# A nanobody against the fibronectin type-III domain of tenascin-R

The starting design is a nanobody modelled against the strands and neighbouring loops of a fibronectin type-III domain from human tenascin-R, an extracellular matrix protein of the nervous system. Every structure and binding outcome here is computed rather than measured.

Target sequence: GPTQILVRDVSDTVAFVEWIPPRAKVDFILLKYGLVGGEGGRTTFRLQPPLSQYSVQALRPGSRYEVSVSAVRGTNESDSATTQFTTEID

Starting nanobody: QVQLVESGGGLVQAGDSLRLSCAASGRTSSLYYLGWFRQAPGKERERVASIYIHFGVTDYADSVKGRFTISRDNAKRTLYLQMNTLKPEDTAVYYCAAVDRGQNWYWGQGTQVTVSS

Folding the sequences together gives this model.
Amino acid sequence: GPTQILVRDVSDTVAFVEWIPPRAKVDFILLKYGLVGGEGGRTTFRLQPPLSQYSVQALRPGSRYEVSVSAVRGTNESDSATTQFTTEID
Amino acid sequence: QVQLVESGGGLVQAGDSLRLSCAASGRTSSLYYLGWFRQAPGKERERVASIYIHFGVTDYADSVKGRFTISRDNAKRTLYLQMNTLKPEDTAVYYCAAVDRGQNWYWGQGTQVTVSS
């Protein structure tokens, strides 16, 4: 699965997520993010290989988020690469 | 908005070395991926080597690992592929590639590498 993850160019409502894609062939990448502490649940995107970056939008300002990426092949989901970031105050 | 121009291809003997160059111009500050690809006659284009810029990580296809080295010179905005111990199966057109934050792919025109036995 994905082995490293970075979050760059964090604003009050947007962040760019990058990862190193898996070497093996996979069906899709799962990108998941949400507020630390579980409030509001998590948002999930299915992304097609070979995509290795994505802009997450509509984030709450001044808020701590967790983001993870994993890969899926058939019914198997890989381990996730995970990190946290904090959006700027508006 | 990014232009890539390869050079350094040619005809060589098996066991020889070659170094390919790729000069980049235009708006290169938004690039997050650089790589070399190749396409042999009758085959699909395949990845040879990659740089994931913000991680500082390089990666290689198994068929070239240990023989080829990808590198770059940021000051010259140039990507390199050092190809050692060349084999006839390395014969292909080699393409430089880059990807920006908008998920736009940029390709060079290609340079021919021919390895004779």

Residues are numbered sequentially along each chain, not by an antibody scheme.

CDR2 supplies much of the interface. The binder's F55 lies across target residues Q4, I5, L6, E18, W19 and I20, while its Y52 and V57 meet the target's P21 and I20, respectively. Binder H54 rests against target R8 and hydrogen-bonds to E18, and binder D59 forms a salt bridge with target R23.

In CDR1, Y32 touches target Q53. In CDR3, R101 pairs with target D9 and leans on F16, while Q103 and W105 meet the target's L51 and P50. Like charges approach each other at two places: binder R101 near target R8, and binder K65 near target R23.

Each step alters the baseline, the best design so far.

## Step 1: V57→K + Q103→L

The V57→K + Q103→L variant is predicted to bind far less strongly than the baseline. Beforehand, V57 touches target I20 and Q103 touches target L51; afterwards, the nanobody cannot be placed reliably. A charged lysine may suit the nonpolar I20 poorly, but the two changes cannot be judged separately. Neither is kept.

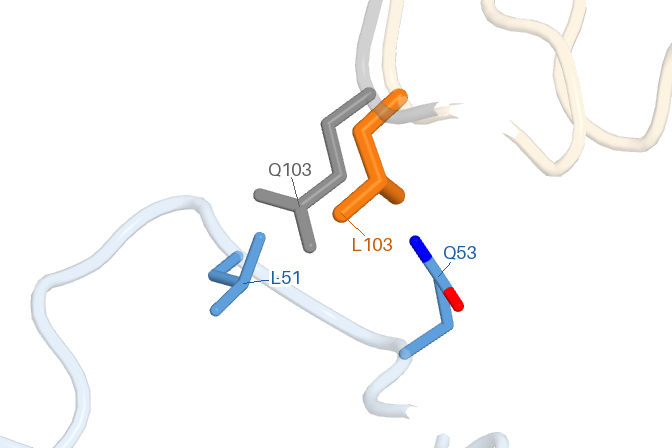
Q103→L near target L51 and Q53, overlaid on the baseline pose, with the old side chain gray, the new one orange and target residues blue. Dashes in these pictures mark polar contacts in a single prediction; the text goes by what most predictions agree on, which may be fewer bonds.

## Step 2: H54→V + D59→V

Following H54→V + D59→V, the modelled complex shows severely impaired binding. Valine can supply neither the hydrogen bond from H54 to target E18 nor the salt bridge from D59 to target R23. Either loss could matter, though no dependable pose emerges to show it, and the baseline stands.

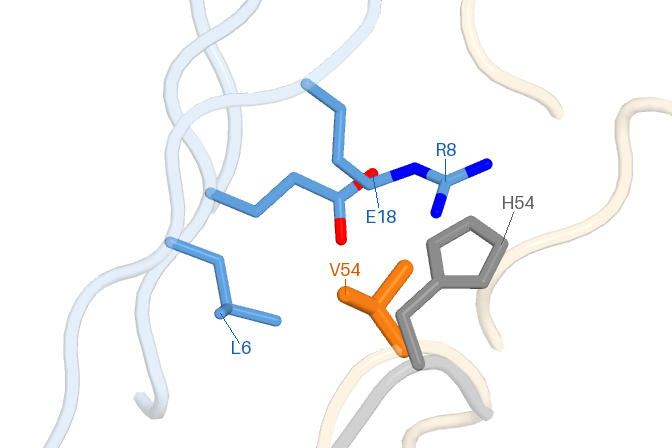
H54→V overlaid on the baseline pose, with target L6, R8 and E18.

## Step 3: Y32→R + D100→N

Where Y32→R + D100→N is made, predicted affinity slips a long way. In the baseline, Y32 rests against target Q53 and D100 only grazes it; the variant's placement is uncertain. Both changes make the binder more positive, which may be unwelcome on a face that carries target R8. The pair is dropped.

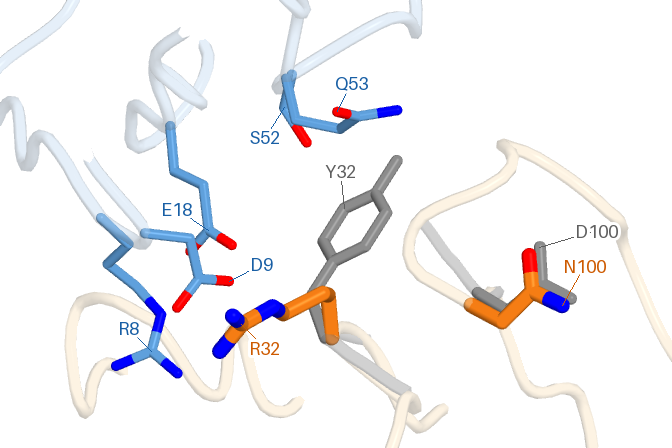
Y32→R + D100→N overlaid on the baseline pose, with target R8, D9, E18, S52 and Q53.

## Step 4: Q103→S

Adding Q103→S to the binder should leave binding about the same. The shorter serine gives up glutamine's contact with target L51 and makes a hydrogen bond to target Q53. The gain and loss appear to cancel, and the baseline retains glutamine.

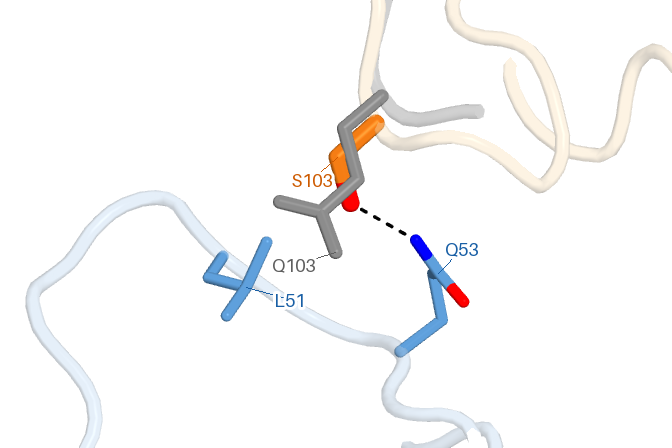
Q103→S beside target L51 and Q53.

## Step 5: Y32→V + F55→Y

With the binder modified through Y32→V + F55→Y, its computed affinity falls steeply. No trustworthy arrangement replaces the one in which Y32 meets target Q53 and F55 spans the patch around target I5 and W19. Tyrosine's hydroxyl may be hard to accommodate where phenylalanine is so closely surrounded, but the valine could also be responsible. Both are set aside.

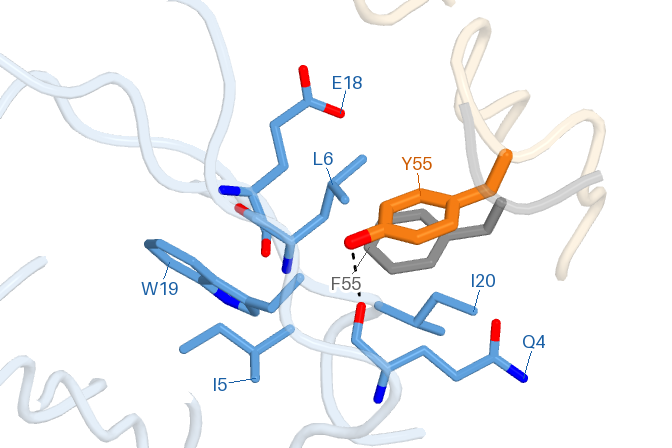
F55→Y among target Q4, I5, L6, E18, W19 and I20.

## Step 6: Y32→R + V99→D

Assessed against the target, the Y32→R + V99→D variant is expected to bind less strongly than the baseline. Y32 originally touches target Q53, whereas V99 has no consistent partner on the target. The variant's pose is too uncertain for contacts to explain the decline, and the starting design remains the baseline.

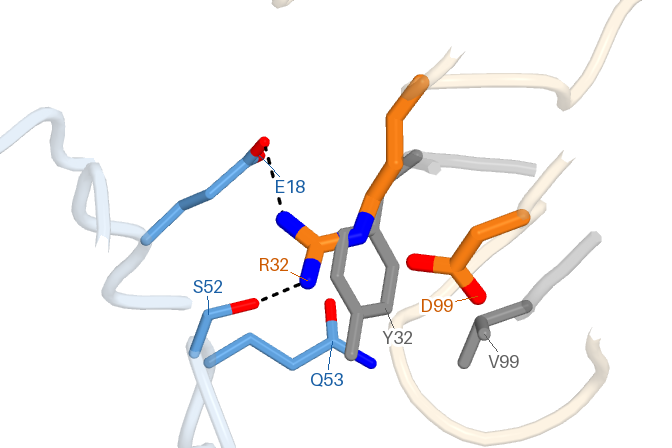
Y32→R + V99→D with target E18, S52 and Q53.

## Step 7: Y32→T + Y52→W

Following Y32→T + Y52→W, the complex shows improved binding in the prediction. Where tyrosine simply touched target Q53, T32 hydrogen-bonds to it and also contacts target E18. W52 keeps the contact with target P21 and extends to I20. The backbone of binder D100 gains a hydrogen bond to Q53 as well.

The small threonine plausibly lets the loops settle around Q53, while the broad indole covers more nonpolar surface. The credit belongs to the pair, and both changes enter the baseline.

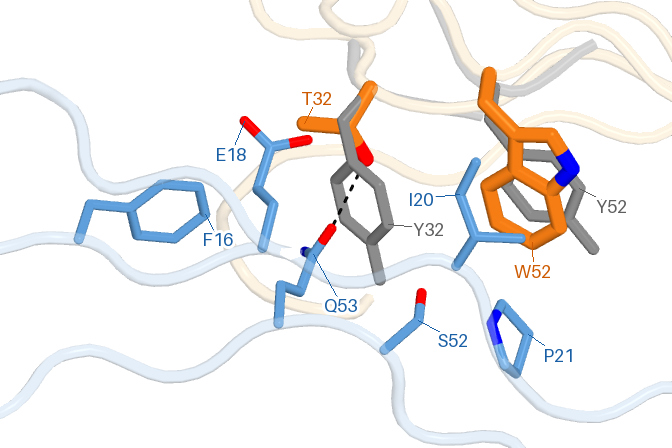
Y32→T + Y52→W with target F16, E18, I20, P21, S52 and Q53.

## Step 8: T32→H

Where T32→H is made, the binder's modelled affinity slips. Histidine hydrogen-bonds to target E18 and S52 but loses threonine's hold on Q53, although binder Q103 gains a hydrogen bond to that residue. New hydrogen bonds need not be a net gain, since polar groups must shed water to form them. Threonine stays.

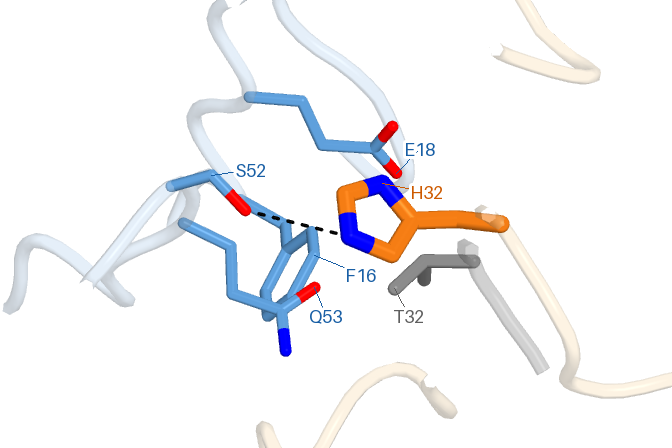
T32→H with target F16, E18, S52 and Q53.

## Step 9: D59→N + V99→I

Adding D59→N + V99→I should make binding much weaker. The baseline's D59 pairs with target R23, while V99 only brushes target Q53; the variant has no well-defined placement. Asparagine keeps roughly aspartate's shape without its charge, which points to the salt bridge, though isoleucine may contribute. Neither change is carried forward.

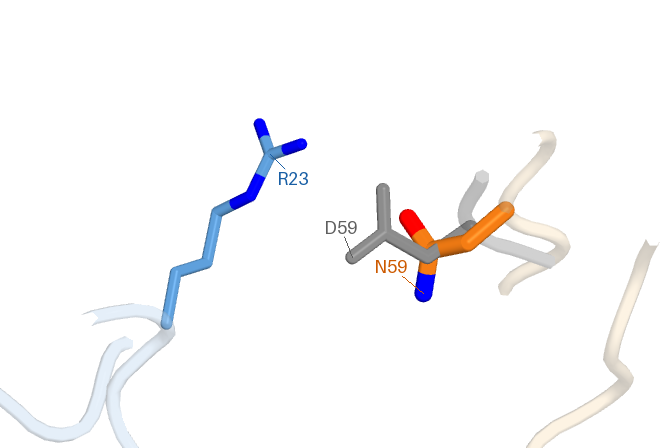
D59→N beside target R23.

## Step 10: D59→Y

When the binder is modified through D59→Y alone, its predicted affinity falls sharply. Tyrosine offers target R23 no negative charge, and the nanobody no longer settles into a credible pose. This single change shows that position 59 is sensitive in its own right, so aspartate is retained.

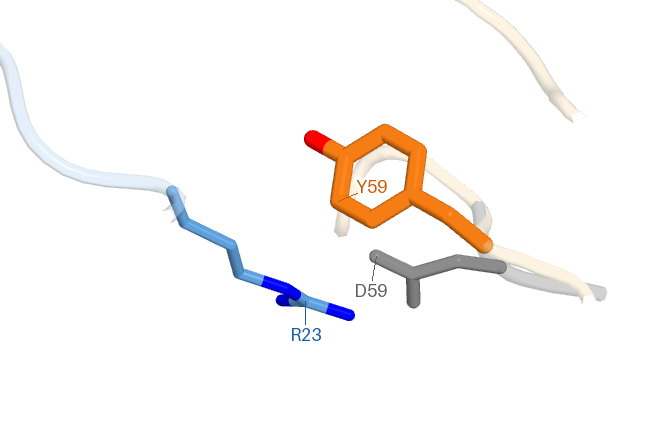
D59→Y overlaid on the baseline pose, beside target R23.

## Step 11: Q103→S

The Q103→S variant, now made alongside T32 and W52, is predicted to bind more strongly than the baseline. Here glutamine touches target L51 and Q53 and hydrogen-bonds to the Q53 backbone. Serine makes just a hydrogen bond to Q53, and it joins the baseline.

The same change was neutral in step 4, so its value depends on the rest of the binder. A short, less flexible side chain may fit better now that T32 and D100 also bond to Q53, although the contacts alone do not establish this.

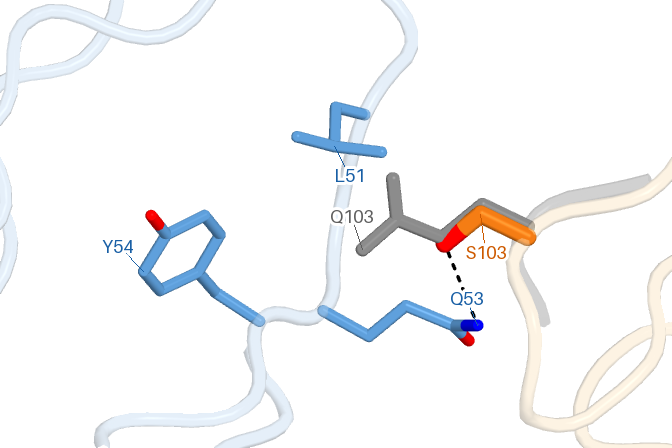
Q103→S with target L51, Q53 and Y54.

## Step 12: T32→H

Following T32→H on the baseline that carries S103, computed binding is greatly impaired. Histidine again bonds to target E18 and S52. It still touches Q53, but threonine's hydrogen bond to that residue is gone. The ring may be too bulky for the arrangement around Q53, and the change is discarded.

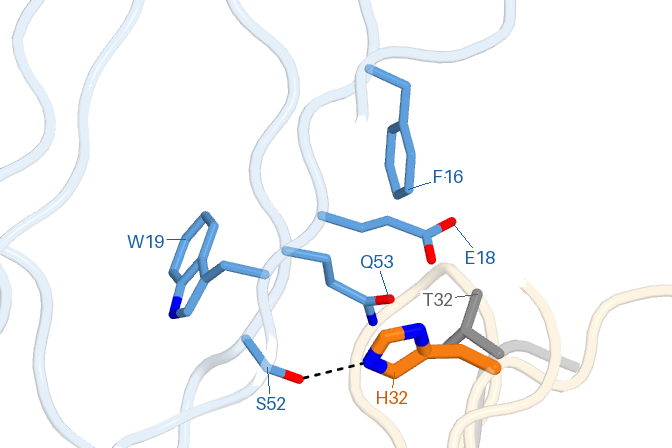
T32→H with target F16, E18, W19, S52 and Q53.

## Step 13: T32→H + R101→M

Where T32→H + R101→M is made, expected affinity drops far below the baseline. H32 leaves target Q53 and bonds to E18 and S52. M101 touches only target E18, losing arginine's salt bridge to D9, its contact with F16 and its backbone hydrogen bond to Q53. Histidine alone already causes a large loss, so the result says little about methionine. The baseline is unchanged.

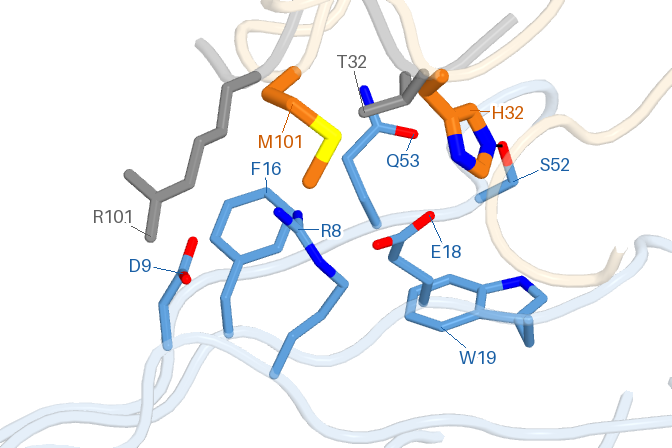
T32→H + R101→M with target R8, D9, F16, E18, W19, S52 and Q53.

## Step 14: T32→H + W52→F

Adding T32→H + W52→F should make binding far weaker. This time H32 preserves threonine's contacts with target E18 and Q53, hydrogen bond included, and F52 still meets target I20 and P21. The contacts therefore do not explain the loss. Histidine's bulk or phenylalanine's smaller surface could contribute, and neither change is kept.

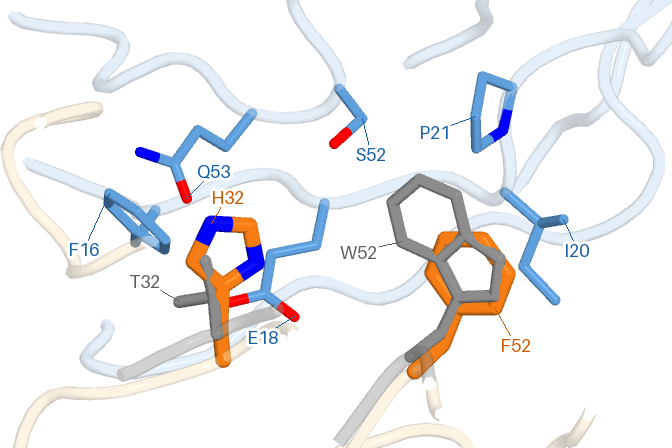
T32→H + W52→F with target F16, E18, I20, P21, S52 and Q53.

## Step 15: D59→F

Modified through D59→F, the binder falls steeply in modelled affinity. A nonpolar ring replaces the carboxylate that pairs with target R23, and no reliable binding geometry remains. As with tyrosine, loss of the charge pair is the likely cause. D59 stays.

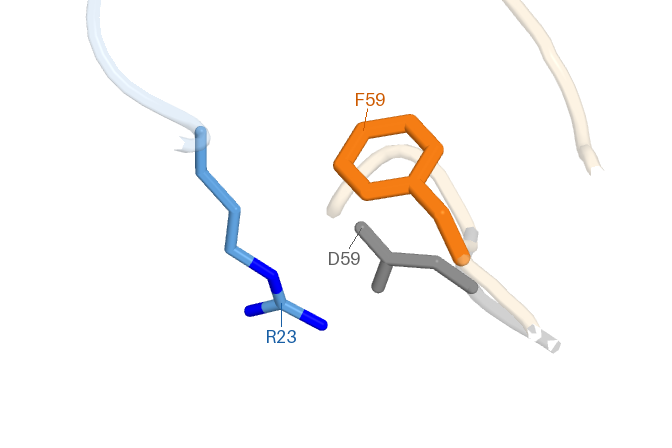
D59→F overlaid on the baseline pose, beside target R23.

## Step 16: R101→M

Assessed on its own, the R101→M variant is predicted to bind about as strongly as the baseline. Methionine keeps the contact with target F16 and the backbone hydrogen bond to Q53. It gives up the salt bridge to target D9 but also removes a positive charge near target R8, and these effects may offset each other.

This suggests that histidine drove the loss in step 13. With no clear gain from methionine, arginine remains.

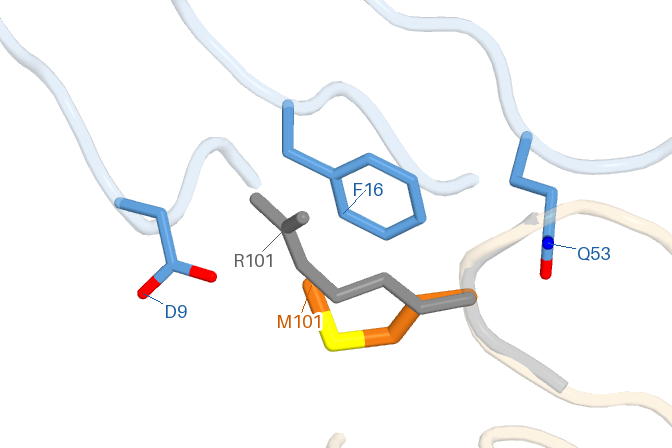
R101→M with target D9, F16 and Q53.

## Step 17: D59→W

Following D59→W, the predicted complex shows heavily impaired binding. Tryptophan cannot form aspartate's salt bridge to target R23, and the binder's position becomes uncertain. Aromatic rings can stack against arginine, but none of those tried here appears to substitute for the charge. The change is rejected.

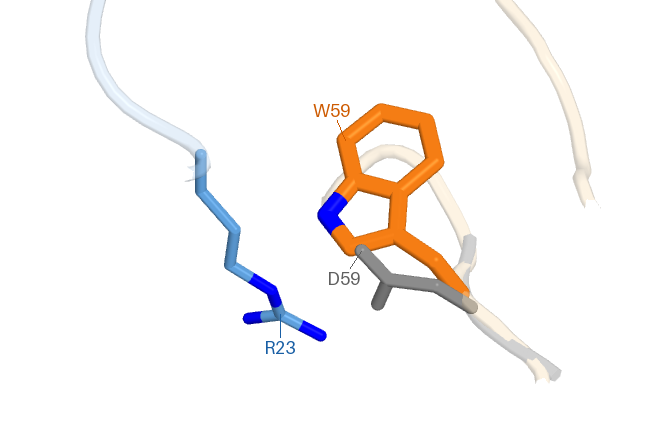
D59→W overlaid on the baseline pose, beside target R23.

## Step 18: F55→R

Where F55→R is made, computed affinity plunges. Phenylalanine lies across two target strands, one bearing Q4, I5 and L6 and the other E18, W19 and I20. The arginine variant finds no convincing seat, probably because a flexible, charged side chain is a poor replacement for a flat, nonpolar ring. F55 is retained.

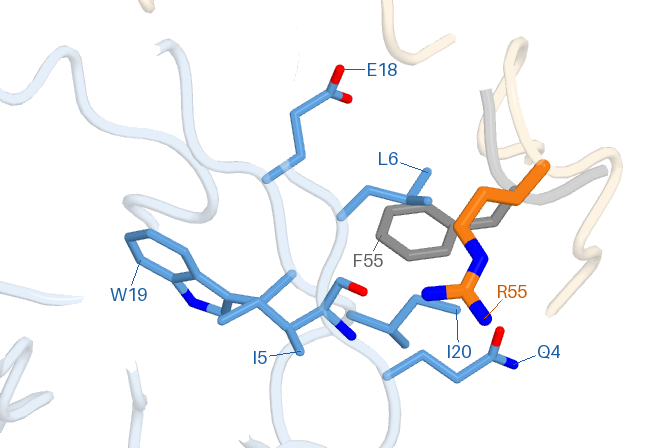
F55→R overlaid on the baseline pose, with target Q4, I5, L6, E18, W19 and I20.

## The resulting design: Y32→T + Y52→W + Q103→S

The best design overall carries the changes from steps 7 and 11: QVQLVESGGGLVQAGDSLRLSCAASGRTSSLTYLGWFRQAPGKERERVASIWIHFGVTDYADSVKGRFTISRDNAKRTLYLQMNTLKPEDTAVYYCAAVDRGSNWYWGQGTQVTVSS

It is predicted to bind far better than the starting nanobody, although its interface is modelled with only moderate confidence. The framework also contributes salt bridges, from binder E44 to target K25 and from binder D62 to target R23. The like-charge approaches of binder K65 and R101 persist.

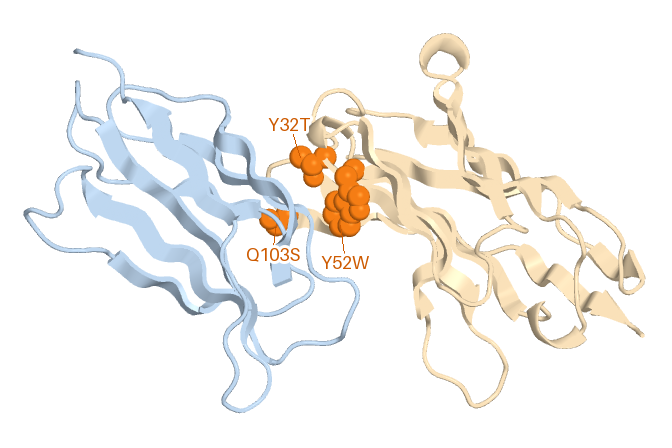
The whole final complex, with the target pale blue, the binder pale orange and the side chains from Y32→T + Y52→W + Q103→S as orange spheres.

## What this target wants from a binder

The predictions favor an aromatic CDR2 backed by a negative charge. Phenylalanine at binder position 55 covers the patch between the target's strands, tryptophan at 52 reaches target I20 and P21, and aspartate at 59 pairs with target R23. Every variant lacking D59 or F55 fares far worse. Binder H54 and V57 are prudent to keep, though each was replaced only alongside another change.

Around target Q53, the predictions favor small hydroxyl side chains, threonine at binder position 32 and serine at 103, supported by backbone hydrogen bonds from positions 100 and 101. T32 and W52 were introduced together, and S103 helps only in the design that carries them. Position 101 is more tolerant, accepting arginine or methionine against target F16.

The changes to avoid are neutral or aromatic residues at 59, arginine at 55, and histidine at 32, even where it offers new hydrogen bonds.